Mutations in a minibinder against a Colletotrichum CENP-V/GFA domain-containing protein

A loop tryptophan is the most distinctive residue of this site on a CENP-V/GFA domain-containing protein from the Colletotrichum orbiculare species complex. Nearby lie hydrophobic strand residues and a glycine-rich loop, and a two-helix minibinder of 63 residues is placed against them. All structures and binding changes described here are computed by a model that predicts and assesses each variant's interface, and none is measured.

Target sequence: MSADESAVTTGACSCGDIKYTFKGDALLTGLCHCLNCKRSSSNSFAANVIIPGETFQITSGKPTVYASNGGSGKETRLHFCGRCSSQIYAVSDVVPAFVFVKPGTFDDWELAQTKFKPKVEVWCARRLAWQAPVEGAASFDGNAPSEG

Starting binder sequence: DDDDDDDDDDDEAMARMLKAIARRIIEEARKNPESPENRQIIKYAEAMIESLEEFLRERRENG

Backbone model:
Amino acid sequence: MSADESAVTTGACSCGDIKYTFKGDALLTGLCHCLNCKRSSSNSFAANVIIPGETFQITSGKPTVYASNGGSGKETRLHFCGRCSSQIYAVSDVVPAFVFVKPGTFDDWELAQTKFKPKVEVWCARRLAWQAPVEGAASFDGNAPSEG
Amino acid sequence: DDDDDDDDDDDEAMARMLKAIARRIIEEARKNPESPENRQIIKYAEAMIESLEEFLRERRENG
Repeated sequence: MSADESAVTTGACSCGDIKYTFKGDALLTGLCHCLNCKRSSSNSFAANVIIPGETFQITSGKPTVYASNGGSGKETRLHFCGRCSSQIYAVSDVVPAFVFVKPGTFDDWELAQTKFKPKVEVWCARRLAWQAPVEGAASFDGNAPSEG
Repeated sequence: DDDDDDDDDDDEAMARMLKAIARRIIEEARKNPESPENRQIIKYAEAMIESLEEFLRERRENG
């Protein structure tokens, strides 16, 4: 018996065309405040629930893919609903065995504040000044301070 | 929009941060190694570290 079967998480895009599941716990939950994450999410930050890709599956629909490079040559692929624009998950060739699930799509929204509450924040040097840090989360500033 | 010229550094900085985070995850899970959940987390965190180390090694050799 798989130990993970009692811990299935489900989610969907806003219009319902795309649905997914994943099993088990996240390796990591966090917020990224980098500029690329802000632009791609049209938000103050991107929230990610990082899980092993082998535990994740699309159960309905087919996401549209936007591929980008961060200048390093390593590709990031954002999977989103082409009809309603909801971001579902991303993958990165830096860590290709993992899926970065977007917790705003959880069917049970409370999981994003309980089981999958952010435990880390990265690129905190770019956290907007009117946002408070997540209580209890480890903060990482980023590689270099912003140039003035 | 030149103020996003940190993108190359973002990947390497993110890799170093994720590696440090994954090491902390392993250290914490090893405090209760009898837990099947902790054993699984260690397995995944080690796999992530392996991918991150390969990425960082390639950057150093090519830089």

The binder's first helix runs from an aspartate-rich end, near target G71, S72 and W123, across target V122, F140, V120, L28 and L27. Its second helix lies over target P52, F98, V95 and K74. Each design is made from, and compared with, the best binder so far, called the reference. Mutated positions always belong to the binder.

Design 1 changes L to I at position 52, where the second-helix leucine rests against target V95. With this mutation, the binder is expected to bind about as tightly. Isoleucine keeps the contact, suggesting that either aliphatic shape suits this valine. The starting binder remains the reference.

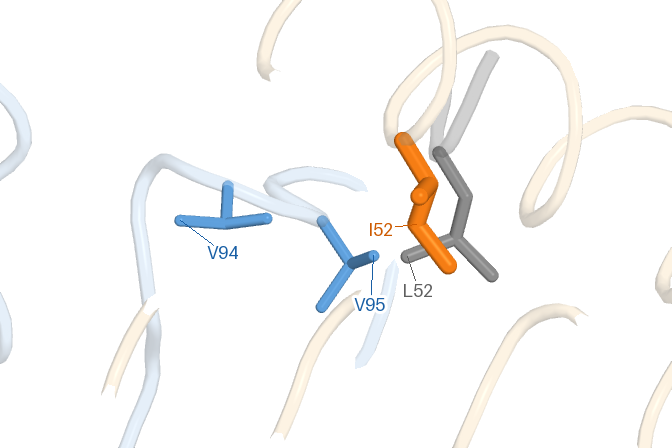
L to I at position 52 beside target V94 and V95, with the old side chain gray, the new one orange and target residues blue. Only one of the repeated predictions is pictured each time, with dashes for its possible hydrogen bonds; the text follows the consensus of the predictions, so the two can differ.

Design 2 changes D to L at position 9, a first-helix residue with no consistent partner on the target. There is reason to expect that this makes binding neither stronger nor weaker. Leucine finds no partner either. The binder settles differently, with its D8 meeting target C34 and L35 and hydrogen bonding to the L35 backbone, but the mutation is not kept.

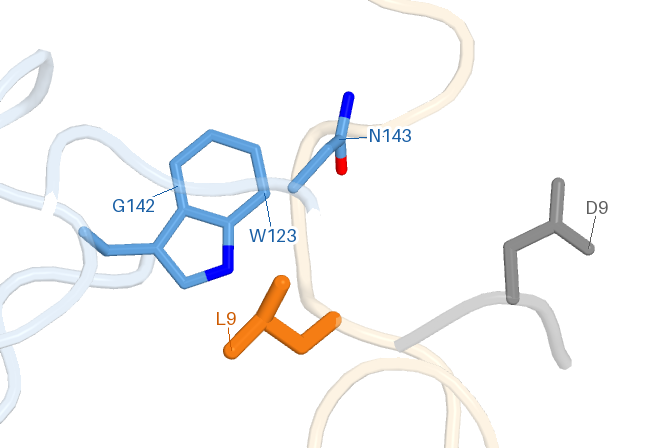
D to L at position 9 with target W123, G142 and N143, the old binder superposed on the new pose.

Design 3 changes D to A at position 8 and D to R at position 9. Only the aspartate at 8 touches the target, at G71. If both mutations are applied, binding is predicted to stay flat. Alanine grazes target G70 and G71, and arginine has no lasting contact, so neither negative charge seems essential. The reference is unchanged.

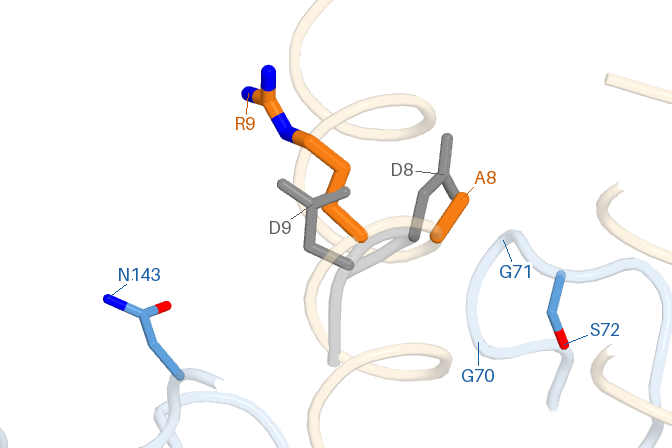
D to A at position 8 and D to R at position 9, with target G70, G71, S72 and N143.

Design 4 changes Q to R at position 40, where the second-helix glutamine makes no regular contact with the target. In silico, this should raise affinity. Arginine makes no regular contact either, so the contacts do not explain the gain. An effect on the helix or on longer-range electrostatics is possible. This design becomes the reference.

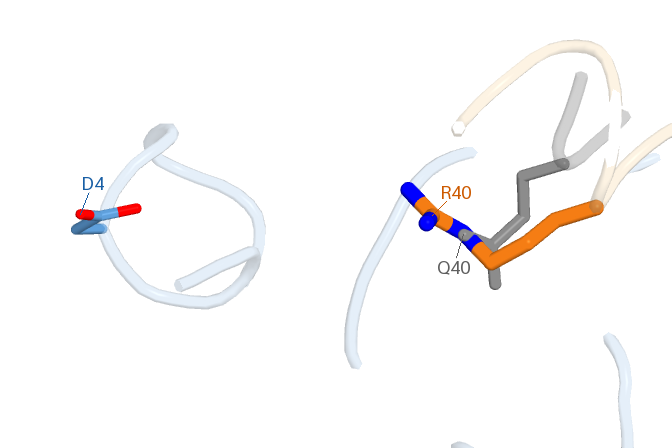
Q to R at position 40, with target D4.

Design 5 changes D to E at position 10 and I to Y at position 21, both in the first helix. The aspartate touches target W123 and forms a salt bridge with R126, while the isoleucine sits against target L28, V120 and F140. With these mutations, the binder is expected to bind less tightly. Glutamate keeps the old contacts and adds a hydrogen bond to target N36. Tyrosine loses F140, and binder M17 loses target G142. A poor fit of the ring in this hydrophobic patch is plausible, although the mutations are not tested separately. Both are discarded.

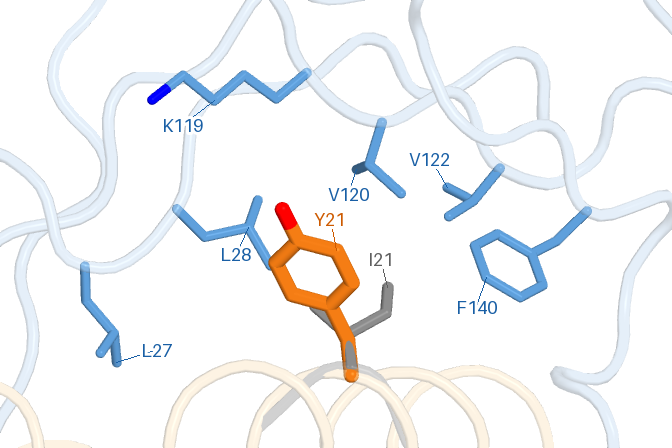
I to Y at position 21, with target L27, L28, K119, V120, V122 and F140.

Design 6 changes R to H at position 59, late in the second helix, where arginine lightly brushes target G71 and S72. There is reason to expect that binding becomes neither stronger nor weaker. Histidine only skims S72, and so marginal a contact probably depends little on length or charge. Arginine stays.

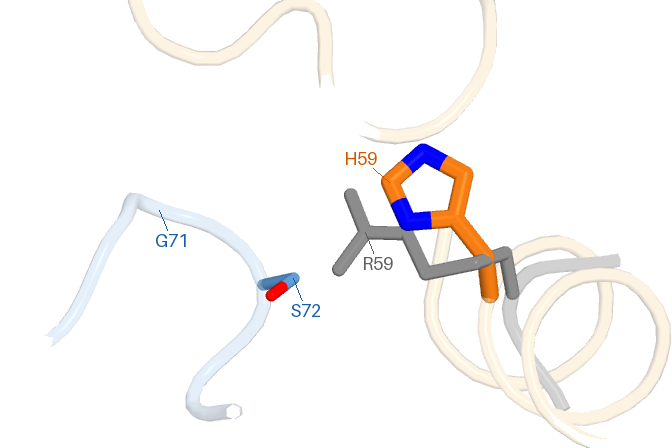
R to H at position 59, with target G71 and S72.

Design 7 changes D to E at position 11, where the first-helix aspartate touches and hydrogen bonds to target S72. If this mutation is applied, binding is predicted to go up. Glutamate retains the hydrogen bond, lies against target G70 and also bonds to the backbone of G71 and S72. Binder M14 gains contact with target W123. The extra methylene probably lets the carboxylate reach backbone amides, which a glycine-rich loop leaves accessible. This design becomes the reference, carrying R40 and E11.

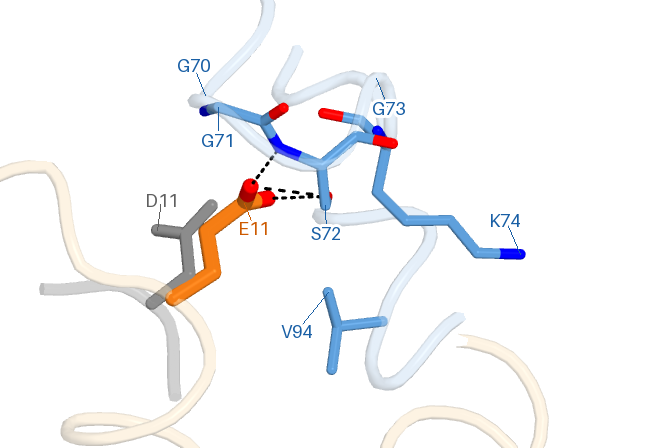
D to E at position 11, with target G70, G71, S72, G73, K74 and V94.

Design 8 changes S to Q at position 51, where the second-helix serine touches target V95. In silico, this should leave affinity about the same. Glutamine extends along target V95, P96 and A97 and hydrogen bonds to the A97 backbone, but binder A13 and M17 lose contact with target W123. The gain on one helix may offset the loss on the other. The reference keeps serine.

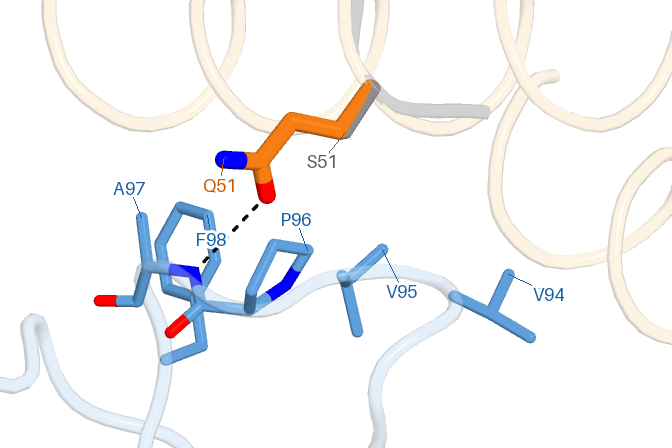
S to Q at position 51, with target V94, V95, P96, A97 and F98.

Design 9 changes Y to F at position 44. This second-helix tyrosine lies against target P52 and F98 and hydrogen bonds to target E54. With phenylalanine, the binder is expected to bind less tightly. The ring touches P52, E54 and F98 but has no hydroxyl to offer the glutamate. Placing a wholly nonpolar ring beside that carboxylate may be the cost. Tyrosine is retained.

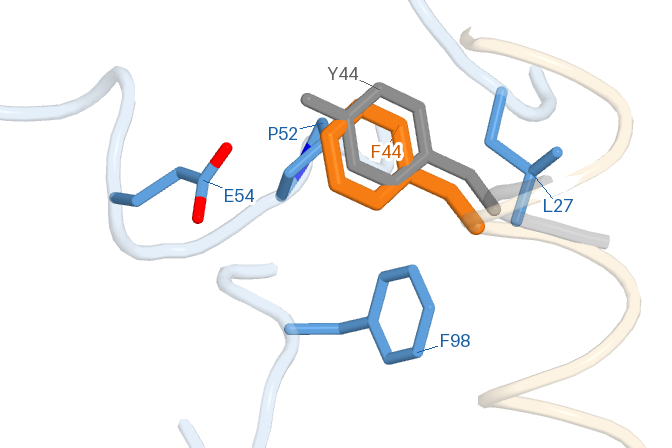
Y to F at position 44, with target L27, P52, E54 and F98.

Design 10 changes D to Q at position 6 and D to V at position 8. The former, in the loop before the first helix, forms a salt bridge with target R126, and the latter has no stable contact in the current reference. There is reason to expect that the pair makes binding neither stronger nor weaker. Glutamine only grazes R126, valine meets target G71, and binder R16 and A20 reach target A144 and P145, respectively. The salt bridge seems either dispensable or compensated. Neither mutation is kept.

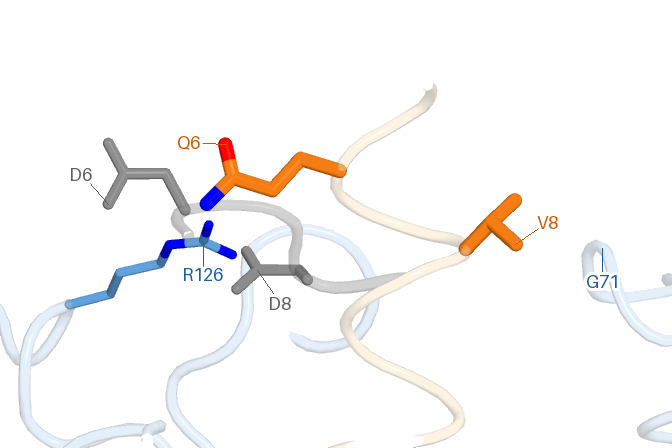
D to Q at position 6 and D to V at position 8, with target G71 and R126, the old binder superposed on the new pose.

Design 11 changes D to G at position 8, again replacing an aspartate without a stable partner. If this mutation is applied, binding is predicted to stay flat. Glycine does not engage the target either. Together with the alanine and valine designs, this suggests that the side chain here matters little. The reference stands.

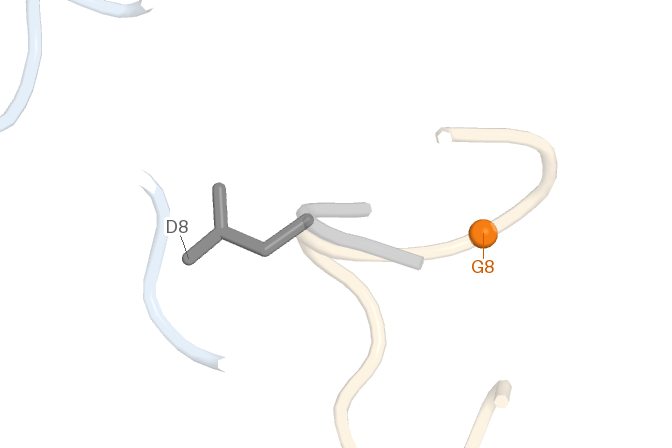
D to G at position 8, the old binder superposed on the new pose, with no target residue near enough to draw.

Design 12 changes L to Y at position 52 and R to V at position 59, which touch target V95 and S72, respectively. In silico, the pair should lower affinity. Tyrosine spreads over target V94 and V95, while valine is left with only a glancing contact to S72. The ring may be too bulky for a spot that accepts leucine or isoleucine, but the short, branched valine, which tends to disfavor helices, could also be responsible. Both are discarded.

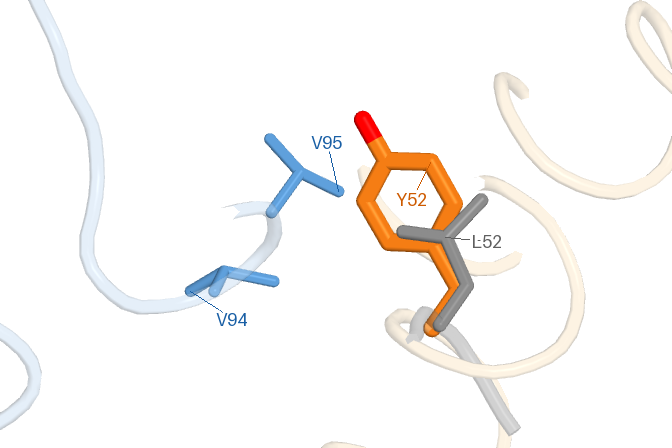
L to Y at position 52, with target V94 and V95.

Design 13 changes D to E at position 6 and Y to D at position 44. The aspartate pairs with target R126, and the tyrosine contacts target P52, E54 and F98. With these mutations, the binder is expected to bind about as tightly. Yet glutamate has no lasting contact, and the new aspartate touches only target L27. The contacts do not account for this tolerance. It does indicate that the hydrogen bond to E54 is not indispensable, and that phenylalanine's predicted penalty may come from keeping the ring without its hydroxyl. The reference is unchanged.

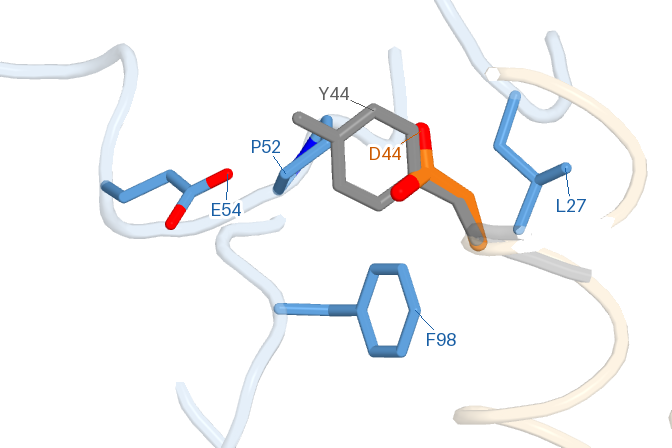
Y to D at position 44, with target L27, P52, E54 and F98.

Design 14 changes D to Q at position 5 and M to F at position 17. The loop aspartate has no regular partner, while the first-helix methionine touches target V122, W123, F140 and G142. There is reason to expect that the pair makes binding weaker. Glutamine remains unengaged, and phenylalanine meets only target F140 and P145. Binder A13 trades target W123 for N143, M14 also loses W123, and I21 loses target V120. A rigid ring probably cannot follow this surface as methionine does, though the mutation at 5 is not ruled out. Neither is kept.

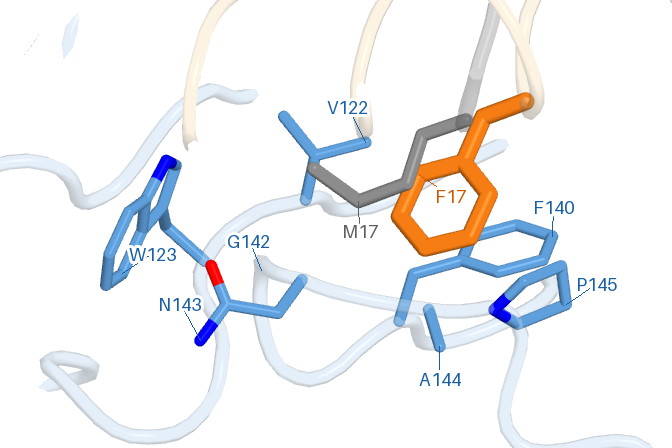
M to F at position 17, with target V122, W123, F140, G142, N143, A144 and P145.

Design 15 changes I to Y at position 25, where the first-helix isoleucine rests on target L27 and L28. If this mutation is applied, binding is predicted to go down sharply. Tyrosine touches the same leucines, so the contacts alone do not explain the drop. A large ring with a polar tip may fit poorly where a compact aliphatic side chain sits well. Isoleucine stays.

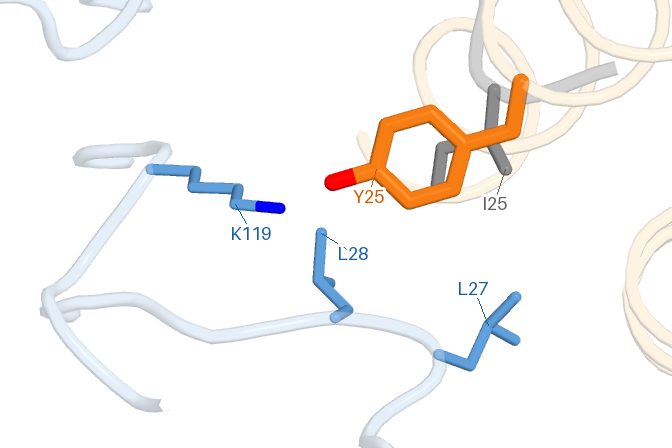
I to Y at position 25, with target L27, L28 and K119.

Design 16 changes D to Y at position 6 and A to Y at position 13. The aspartate forms the salt bridge with target R126, and the first-helix alanine touches target W123 and P145. In silico, the pair should not appreciably alter affinity. Y6 meets target N36, while Y13 lies against target W123, G142, N143 and A144 and hydrogen bonds to the G142 backbone. Binder M17 loses W123. These loops appear to have room for a ring, but the new contacts may only replace those lost. The reference stands.

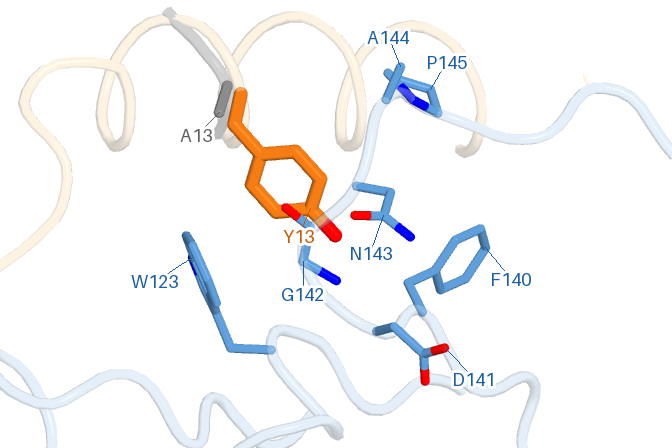
A to Y at position 13, with target W123, F140, D141, G142, N143, A144 and P145.

Design 17 changes D to W at position 9 and R to I at position 16, two first-helix residues without consistent target contacts. With these mutations, the binder is expected to bind far less tightly. Tryptophan reaches target N36 and isoleucine reaches target A144, but binder A13 loses target W123, and M14 loses both V122 and W123. The new peripheral contacts may draw the helix away from its hydrophobic seat. Neither mutation can be singled out, and both are discarded.

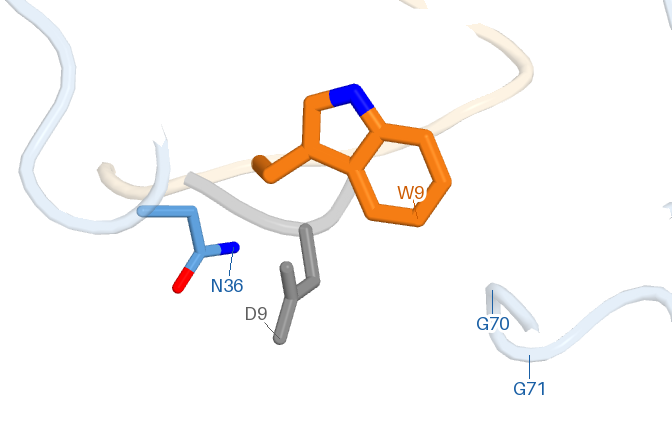
D to W at position 9, with target N36, G70 and G71.

Design 18 changes A to I at position 47 and S to Q at position 51, a turn apart on the second helix. The alanine just brushes target F98, and the serine touches target V95. There is reason to expect that the pair makes binding stronger. Isoleucine sits firmly against F98, and glutamine again follows target V95, P96 and A97 and hydrogen bonds to the A97 backbone. Because glutamine alone brings no predicted gain on the same reference, the improvement probably comes from isoleucine filling the space beside F98, by itself or in concert with glutamine. This design becomes the reference.

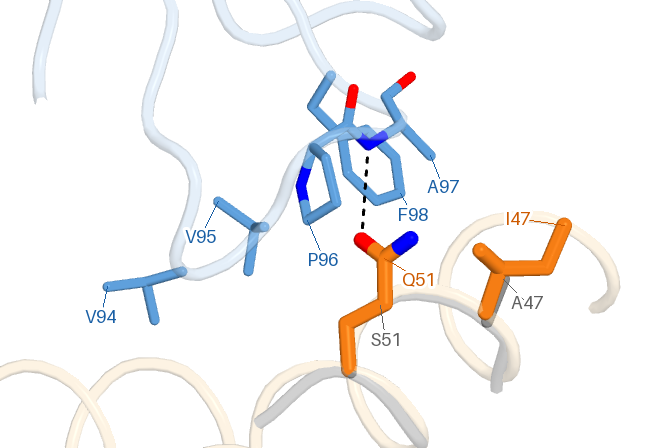
A to I at position 47 and S to Q at position 51, with target V94, V95, P96, A97 and F98.

Design 19 changes D to H at position 10, where aspartate now only grazes target W123 and R126. If this mutation is applied, binding is predicted to stay flat. Histidine lies against target C34 and W123, but these contacts at the edge of the site appear to add little. The mutation is not kept.

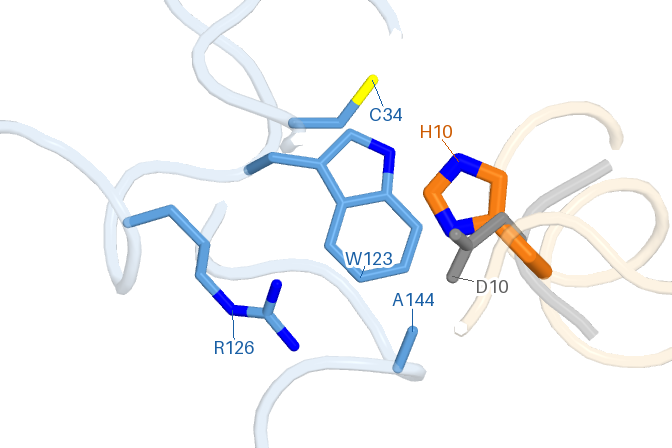
D to H at position 10, with target C34, W123, R126 and A144.

The best binder overall is design 18, which carries D to E at position 11, Q to R at position 40, A to I at position 47 and S to Q at position 51. It is predicted to bind far better than the starting binder, and its interface is modelled with confidence.

Final binder sequence: DDDDDDDDDDEEAMARMLKAIARRIIEEARKNPESPENRRIIKYAEIMIEQLEEFLRERRENG

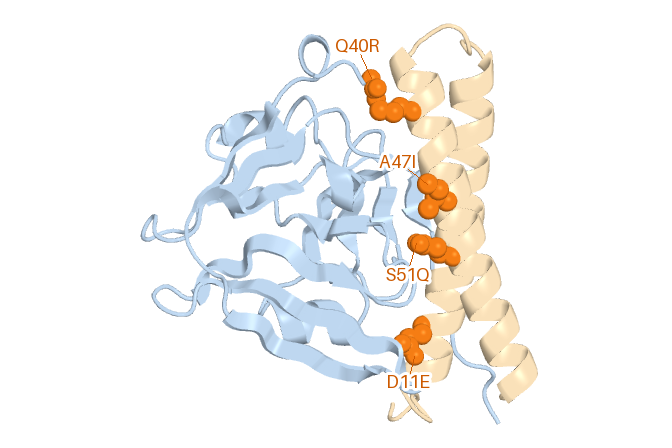
The whole final complex, with the target pale blue, the binder pale orange and side chains that differ from the start as orange spheres.

Against this target, the predictions favor a hydrophobic first-helix face built from flexible or compact side chains. Binder M14 and M17 cover target V122 and W123, I21 sits among target L28, V120 and F140, and I25 rests on target L27 and L28. On the second helix, they favor aliphatic I47 and M48 against target F98 and leucine or isoleucine at 52 against target V95, with Q51 reaching the target A97 backbone. Binder F55, against target S72, K74 and V94, and E58, paired with target K74, complete the interface, although neither these nor M14 and M48 are varied. Among polar residues, the predictions prefer glutamate to aspartate at 11 for the target's G70 to S72 loop, tyrosine to phenylalanine at 44 beside target E54, and arginine to glutamine at 40 for reasons that remain unclear.

The predictions argue most clearly against tyrosine at 25. Aromatic rings at 17, 21 and 52 also warrant caution, though each is tested only alongside another mutation, and tryptophan at 9 combined with isoleucine at 16 is strongly disfavored. Positions 6, 8 and 10 tolerate varied chemistry, and added contacts around the rim offer little predicted benefit, particularly when they displace the first helix from target V122 and W123.